# Substitutions in a nanobody against an S4 domain protein

Our target is an RNA-binding S4 domain-containing protein from a Saprospiraceae bacterium: MTSNKLRIDKWLWCVRIFKSRSIAAEYCRKGRVQCGDQELKPSSQIENGMVITVRKDSIRYSYRICSLPAQRLSATLAKDCFENLTPQEELNRLHEKQTSHFYRSDGIRPTKKERRELEEFLEDF

Our starting binder is this nanobody: EVQLVESGGGLVQTGGSLRLSCTASGSDFLFDAMGWYRQVPGTQYELVAGIADTGIAKYEDSVKGRFTISRDNAKNTLYLQMNSLKPEDTGMYYCAGIVLAIPLDSWGQGTQVTVSS

Co-folded model of the target and the binder:
């Protein structure tokens, strides 16, 4: 039997999308967390298969819910709890924002390779 | 918006020590992993050391035993203690952080480390 449900504010914290549950709840109250066109309240119940969007810093991230953990997980385990469905156009906007911030330095911008090196540290844990 | 600011670079002689700091500000996230990269202009970035939010750390072979990475999550600060410095450690040192759930990679402006012979 796999009909478990979980509050959206807890899920967002458990899967490490936000660093605390109170921050996740605040995003919900501000209308930044939605399922389709419906804004989710902090107490809104979610279940596997639902697709939600989270708006952070003008970027709309989209996630399909894949599991409902009972507690906050490690970064590696949390990644398995959702599928990132964020459209490429949003990822392009994120990249432009990151490039603009980094361009204020005199150095060469780091690439995707460097991000992957850091991610590999998490897999060994 | 997350901003990473490095400090602590400078000029030291071979065998000397430096302590780099990196402070993250403006973040609703805790970085899942952070690291120090270095580069001599015209060369590739080299990952010197990385650390997870749990405190588990890893080092490039050439710096093992000489460098120590640490983080203070309460101060949102990353450190690199560099001992027994060699001229080949010369470069621009960058602090970087990642959050897996949000494909965000943050990178500082860098701090120069110069080790004279």
């Amino acid at each position: 039997m796999t009909s478990n449900k979980l509050r959206i504010d807890k899920w967002l914290w458990c899967v490490r999308i936000f660093k605390s549950r109170s921050i996740a709840a605040e995003y919900c109250r501000k209308g930044r967390v939605q399922c389709g066109d419906q804004e989710l309240k902090p107490s809104s119940q979610i279940e596997n298969g639902m697709v939600i969007t989270v708006r952070k810093d003008s970027i709309r991230y989209s996630y399909r819910i894949c599991s409902l953990p009972a507690q906050r997980l490690s970064a590696t385990l949390a990644k398995d709890c959702f599928e990132n469905l964020t459209p490429q156009e949003e990822l392009n906007r994120l990249h432009e924002k990151q490039t603009s911030h980094f361009y204020r330095s005199d150095g060469i911008r780091p690439t995707k390779k460097e991000r992957r090196e850091l991610e590999e540290f998490l897999e060994d844990f | 918006e997350v901003q990473l600011v490095e400090s602590g670079g400078g000029l030291v002689q071979t065998g000397g020590s430096l302590r780099l700091s990196c402070t993250a500000s403006g973040s609703d996230f805790l970085f899942d992993a952070m690291g120090w990269y270095r580069q001599v202009p015209g060369t590739q970035y080299e990952l010197v050391a990385g650390i997870a939010d749990t405190g588990i750390a890893k080092y490039e072979d050439s710096v093992k035993g000489r460098f120590t990475i640490s983080r203070d999550n309460a101060k949102n600060t990353l450190y690199l203690q560099m001992n027994s410095l060699k001229p080949e450690d010369t470069g621009m040192y960058y602090c970087a952080g990642i959050v897996l759930a949000i494909p965000l990679d943050s990178w500082g402006q860098g701090t120069q480390v110069t080790v004279s012979s």

Let's look at the site, numbering each chain sequentially rather than by an antibody scheme. The binder's CDR1 meets target R16, K19 and Y27, while CDR3 reaches target Y61, Y63, F82 and Q98. CDR2, CDR3 and the framework share the target helix carrying E114, L118, F121 and L122.

Each step alters the best design so far, the incumbent, and is compared with it. All structures and changes in binding are predicted, not measured.

## 1. K58R+A101E

K58R+A101E is predicted to impair binding severely. Binder K58 in CDR2 lies against target F121 and pairs with D124, while binder A101 in CDR3 nestles against target I17 and F82. The variant has no reliable placement. Burying glutamate among nonpolar groups is a plausible cost, but we cannot separate the two substitutions.

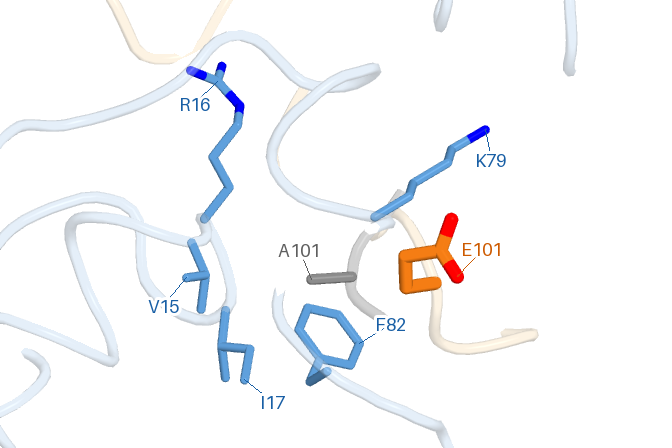
A101E near target I17, K79 and F82, with the old side chain gray, the new one orange and target residues blue. Each close-up shows one of several predicted models, with close polar atoms joined by dashes; a bond that most other predictions lack is treated as absent in the text.

## 2. L30D

L30D comes out ahead in the prediction and becomes the incumbent. The CDR1 leucine only grazes target K19, whereas aspartate rests against it and forms a salt bridge with target R72. An acid probably suits this basic patch better. Elsewhere, binder D105 gains a salt bridge with target R115.

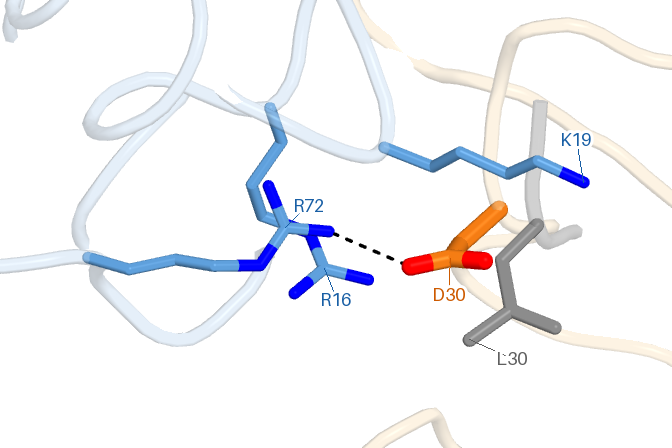
L30D with target R16, K19 and R72.

## 3. A96G+L104R

With A96G+L104R, the modelled interaction gets much weaker. In CDR3, A96 skims target L118, and L104 leans on target Q98 while its backbone hydrogen-bonds to R115. No dependable pose remains. Arginine might be repelled by R115, or glycine might loosen the loop's base.

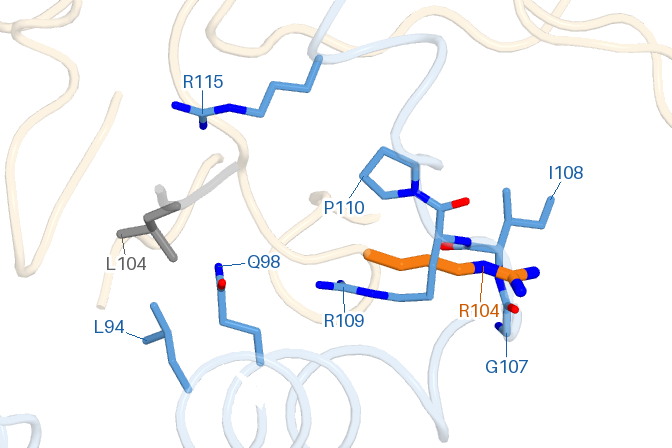
L104R laid onto the earlier pose, near target L94, Q98 and R115.

## 4. I51T

I51T leaves predicted binding essentially unchanged, so we keep the incumbent. Both isoleucine and threonine at this CDR2 position only brush target F121, suggesting that the side chain contributes little to the interface.

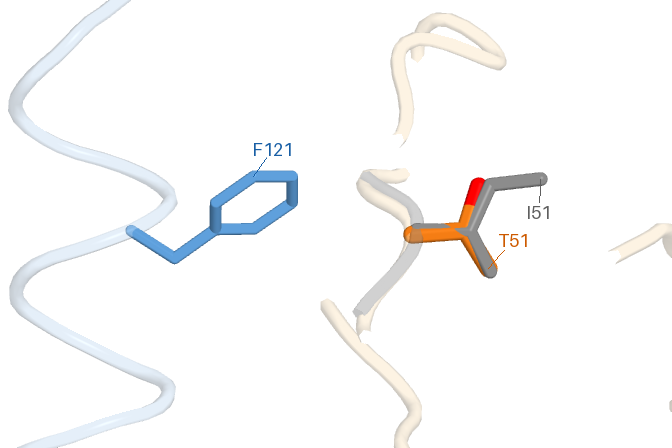
I51T beside target F121.

## 5. D53W+A101I

D53W+A101I falls far behind in the prediction. Binder D53 in CDR2 forms a salt bridge with target R16 and hydrogen-bonds to the backbone of A75. Binder A101 touches target F82, its backbone bonding to Y63 and N84. The variant cannot be placed with confidence. Tryptophan removes the charge and isoleucine may crowd a tight spot; either could be responsible.

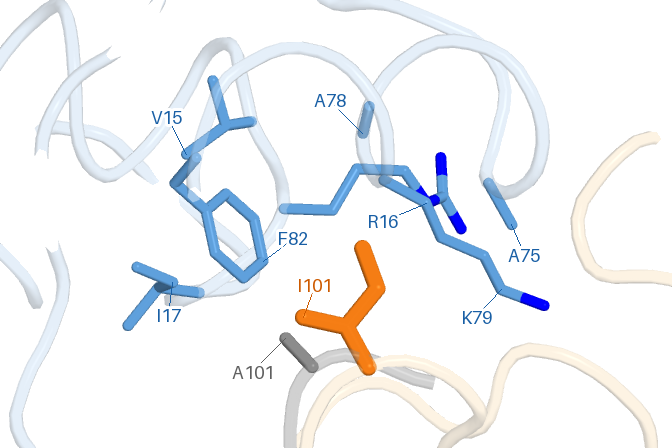
A101I among target I17, A75, K79 and F82.

## 6. I51P

The modelled interaction weakens sharply with I51P. Proline actually makes more contact than isoleucine, reaching target F121 and F125, but binder D53 loses its salt bridge to target R16 and its hydrogen bond to A75. Since threonine is tolerated here, the likely trouble is proline's constrained backbone reshaping CDR2.

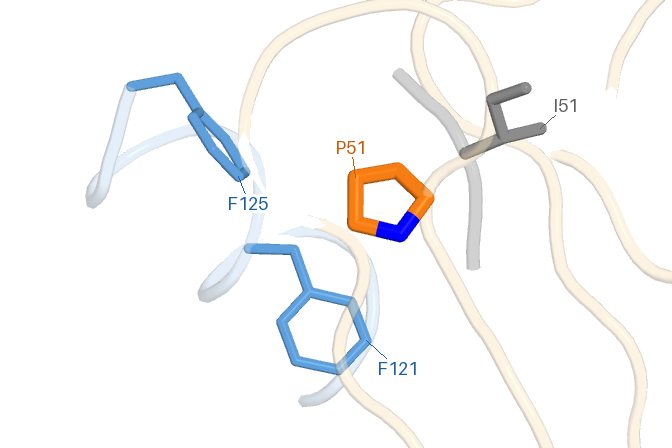
I51P with target F121 and F125.

## 7. F31V

F31V is predicted to impair binding greatly. This CDR1 phenylalanine has only glancing contact with target R16, and valine has no consistent partner. The contacts do not explain so large a loss; perhaps the ring supports the loop itself.

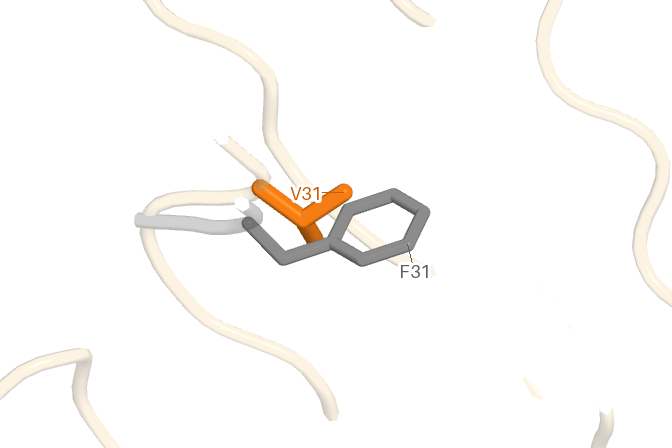
F31V, with no target residue close enough to be drawn.

## 8. P103N

With P103N the modelled interaction gets stronger, and we carry it forward alongside L30D. The CDR3 proline rests on target L91. Asparagine keeps that contact and adds hydrogen bonds to target N84 and, through its backbone, Q98. These polar partners plausibly explain the gain, although binder A101 gives up its own bond to N84. Binder A33 also gains contact with target F121, and Y37 shifts toward target R115 and E117.

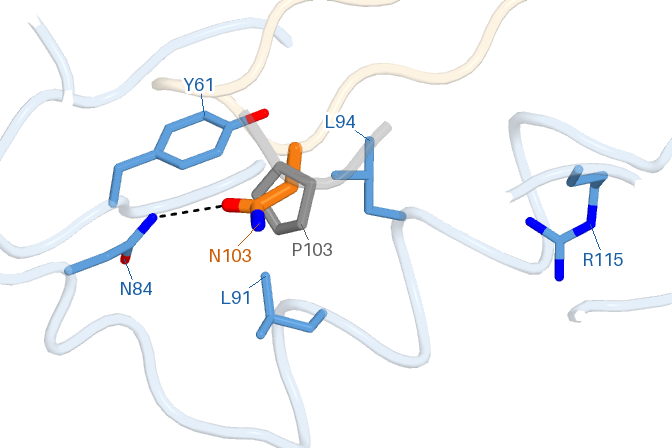
P103N among target Y61, N84 and L91.

## 9. L100Y

L100Y comes out behind in the prediction. The CDR3 leucine sits against target E119 and L122; tyrosine keeps E119 but trades L122 for K79. Binder A33 and Y37 also lose their newly gained contacts. Leucine seems the better fit against this helix.

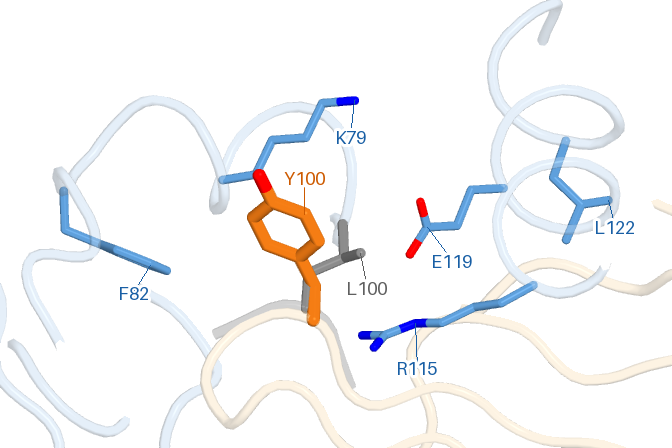
L100Y near target K79, E119 and L122.

## 10. S27T+L100N

For S27T+L100N, the prediction is much weaker binding. In the incumbent, S27 in CDR1 lightly touches target K19, and L100 meets target E119 and L122. The variant finds no convincing pose. Losing leucine's nonpolar surface would fit the previous step, though threonine may contribute.

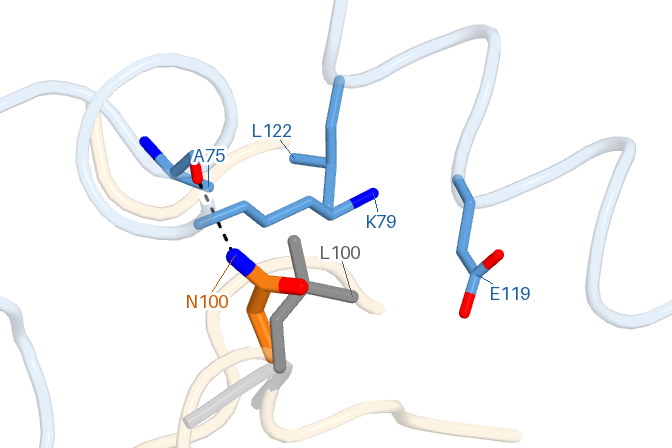
L100N with target K79, E119 and L122.

## 11. D53I+A96V

D53I+A96V also trails by a wide margin in the prediction, with no trustworthy placement. Isoleucine cannot reproduce the polar bonds from binder D53 to target R16 and A75. Valine adds bulk where binder A96 just reaches target L118. Losing the acid is a reasonable suspect, but again it is not tested alone.

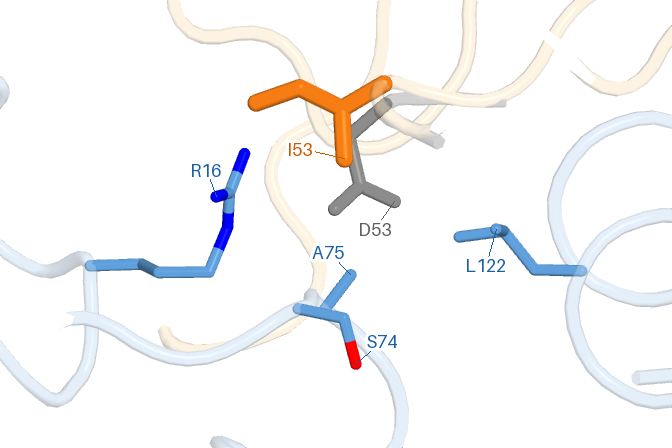
D53I laid onto the earlier pose, near target R16, S74 and A75.

## 12. L100R+L104Y

L100R+L104Y is predicted to impair binding heavily. Arginine still touches target L122 but loses E119 and brings its positive charge close to target K79. Tyrosine keeps leucine's contact with target Q98 and adds L94, while binder A33 and Y37 lose contacts along the helix. Repulsion may outweigh the added packing, though neither substitution is isolated.

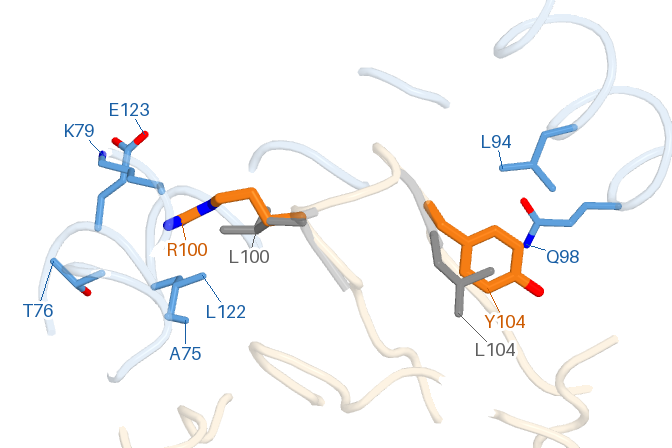
L100R+L104Y with target K79, L94, Q98 and L122.

## 13. D32Y+G50F

The modelled interaction gets far weaker with D32Y+G50F. Binder D32 in CDR1 pairs with target R16 and touches A75, while G50 in CDR2 lies at the edge of contact with target L118 and F121. The variant's position is unresolved. Tyrosine forfeits a salt bridge, and phenylalanine may not fit where glycine sits.

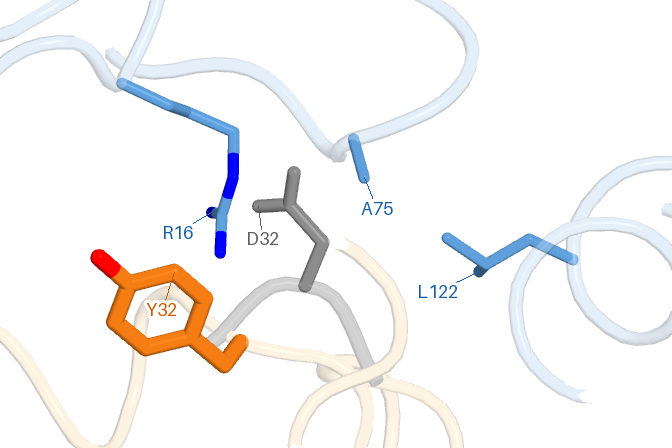
D32Y laid onto the earlier pose, near target R16, A75 and L122.

## 14. V99P

V99P lands far behind in the prediction and yields no credible pose. The CDR3 valine makes only faint contact with target R16, so lost packing explains little. Proline removes a backbone NH and restricts the chain, which may distort the loop.

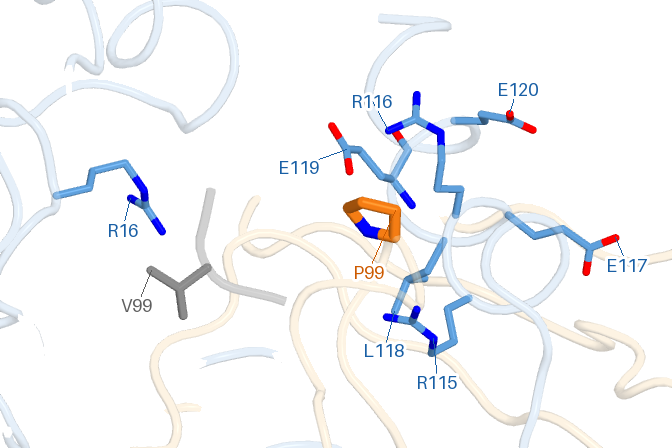
V99P laid onto the earlier pose, near target R16, R115 and E119.

## 15. G50S+I102L

G50S+I102L is predicted to improve binding and becomes the incumbent. Serine in CDR2 settles against target F121, which glycine hardly reaches. Leucine in CDR3 keeps isoleucine's packing and backbone hydrogen bond with target Y61 and adds contact with K56. In the framework, Y45 gains a hydrogen bond to target R104, and Y37 trades target R115 and E117 for E114. A closer fit is plausible, but the credit belongs to the pair.

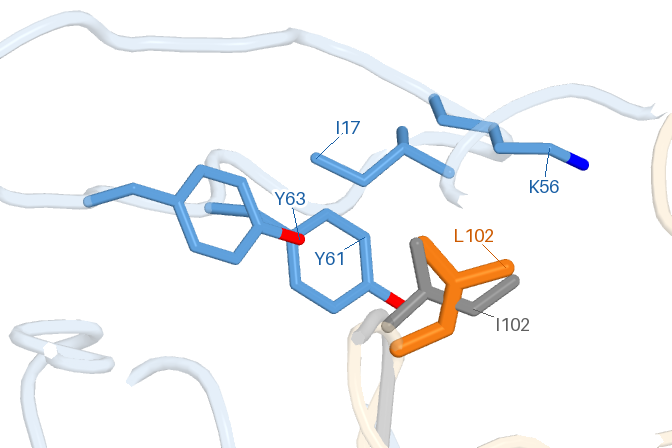
I102L among target I17, K56, Y61 and Y63.

## What this target wants

The best design carries L30D+G50S+I102L+P103N. It comes out far ahead of the start in the prediction, with a confidently modelled interface.

Here is its sequence: EVQLVESGGGLVQTGGSLRLSCTASGSDFDFDAMGWYRQVPGTQYELVASIADTGIAKYEDSVKGRFTISRDNAKNTLYLQMNSLKPEDTGMYYCAGIVLALNLDSWGQGTQVTVSS

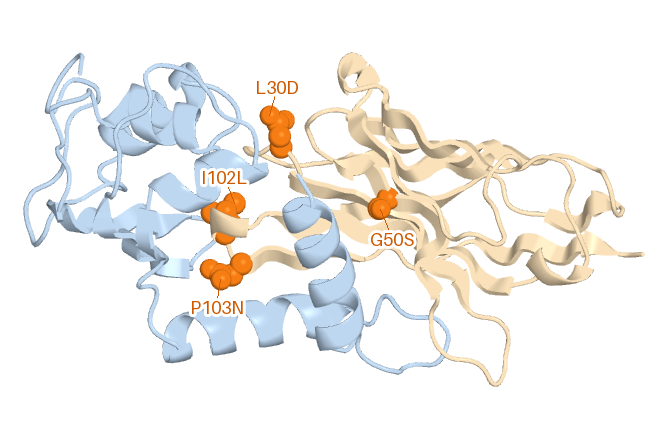
The final complex, with the target pale blue, the binder pale orange and side chains that differ from the start as orange spheres.

The predictions favor acids facing the target's basic patch: binder D30 at R72, and D32 and D53 at R16. Only D30 is tested alone. Along the target's L118, F121 and L122, they favor compact side chains, with binder A33, S50, I98 and L100, flanked by framework Y37 and Y45.

In CDR3, the favored arrangement has a small A101 against target F82, leucine at 102 against K56 and Y61, and a polar N103 bonding to N84. The backbone at binder positions 101 and 102 adds hydrogen bonds, and binder D105 pairs with target R115.

The predictions argue against proline at binder positions 51 and 99, valine for F31, and tyrosine for L100. Less certainly, since these come in pairs, they discourage removing the acids at 32 and 53, adding bulk at 50, adding bulk or charge at 101, and placing a positive charge beside target K79.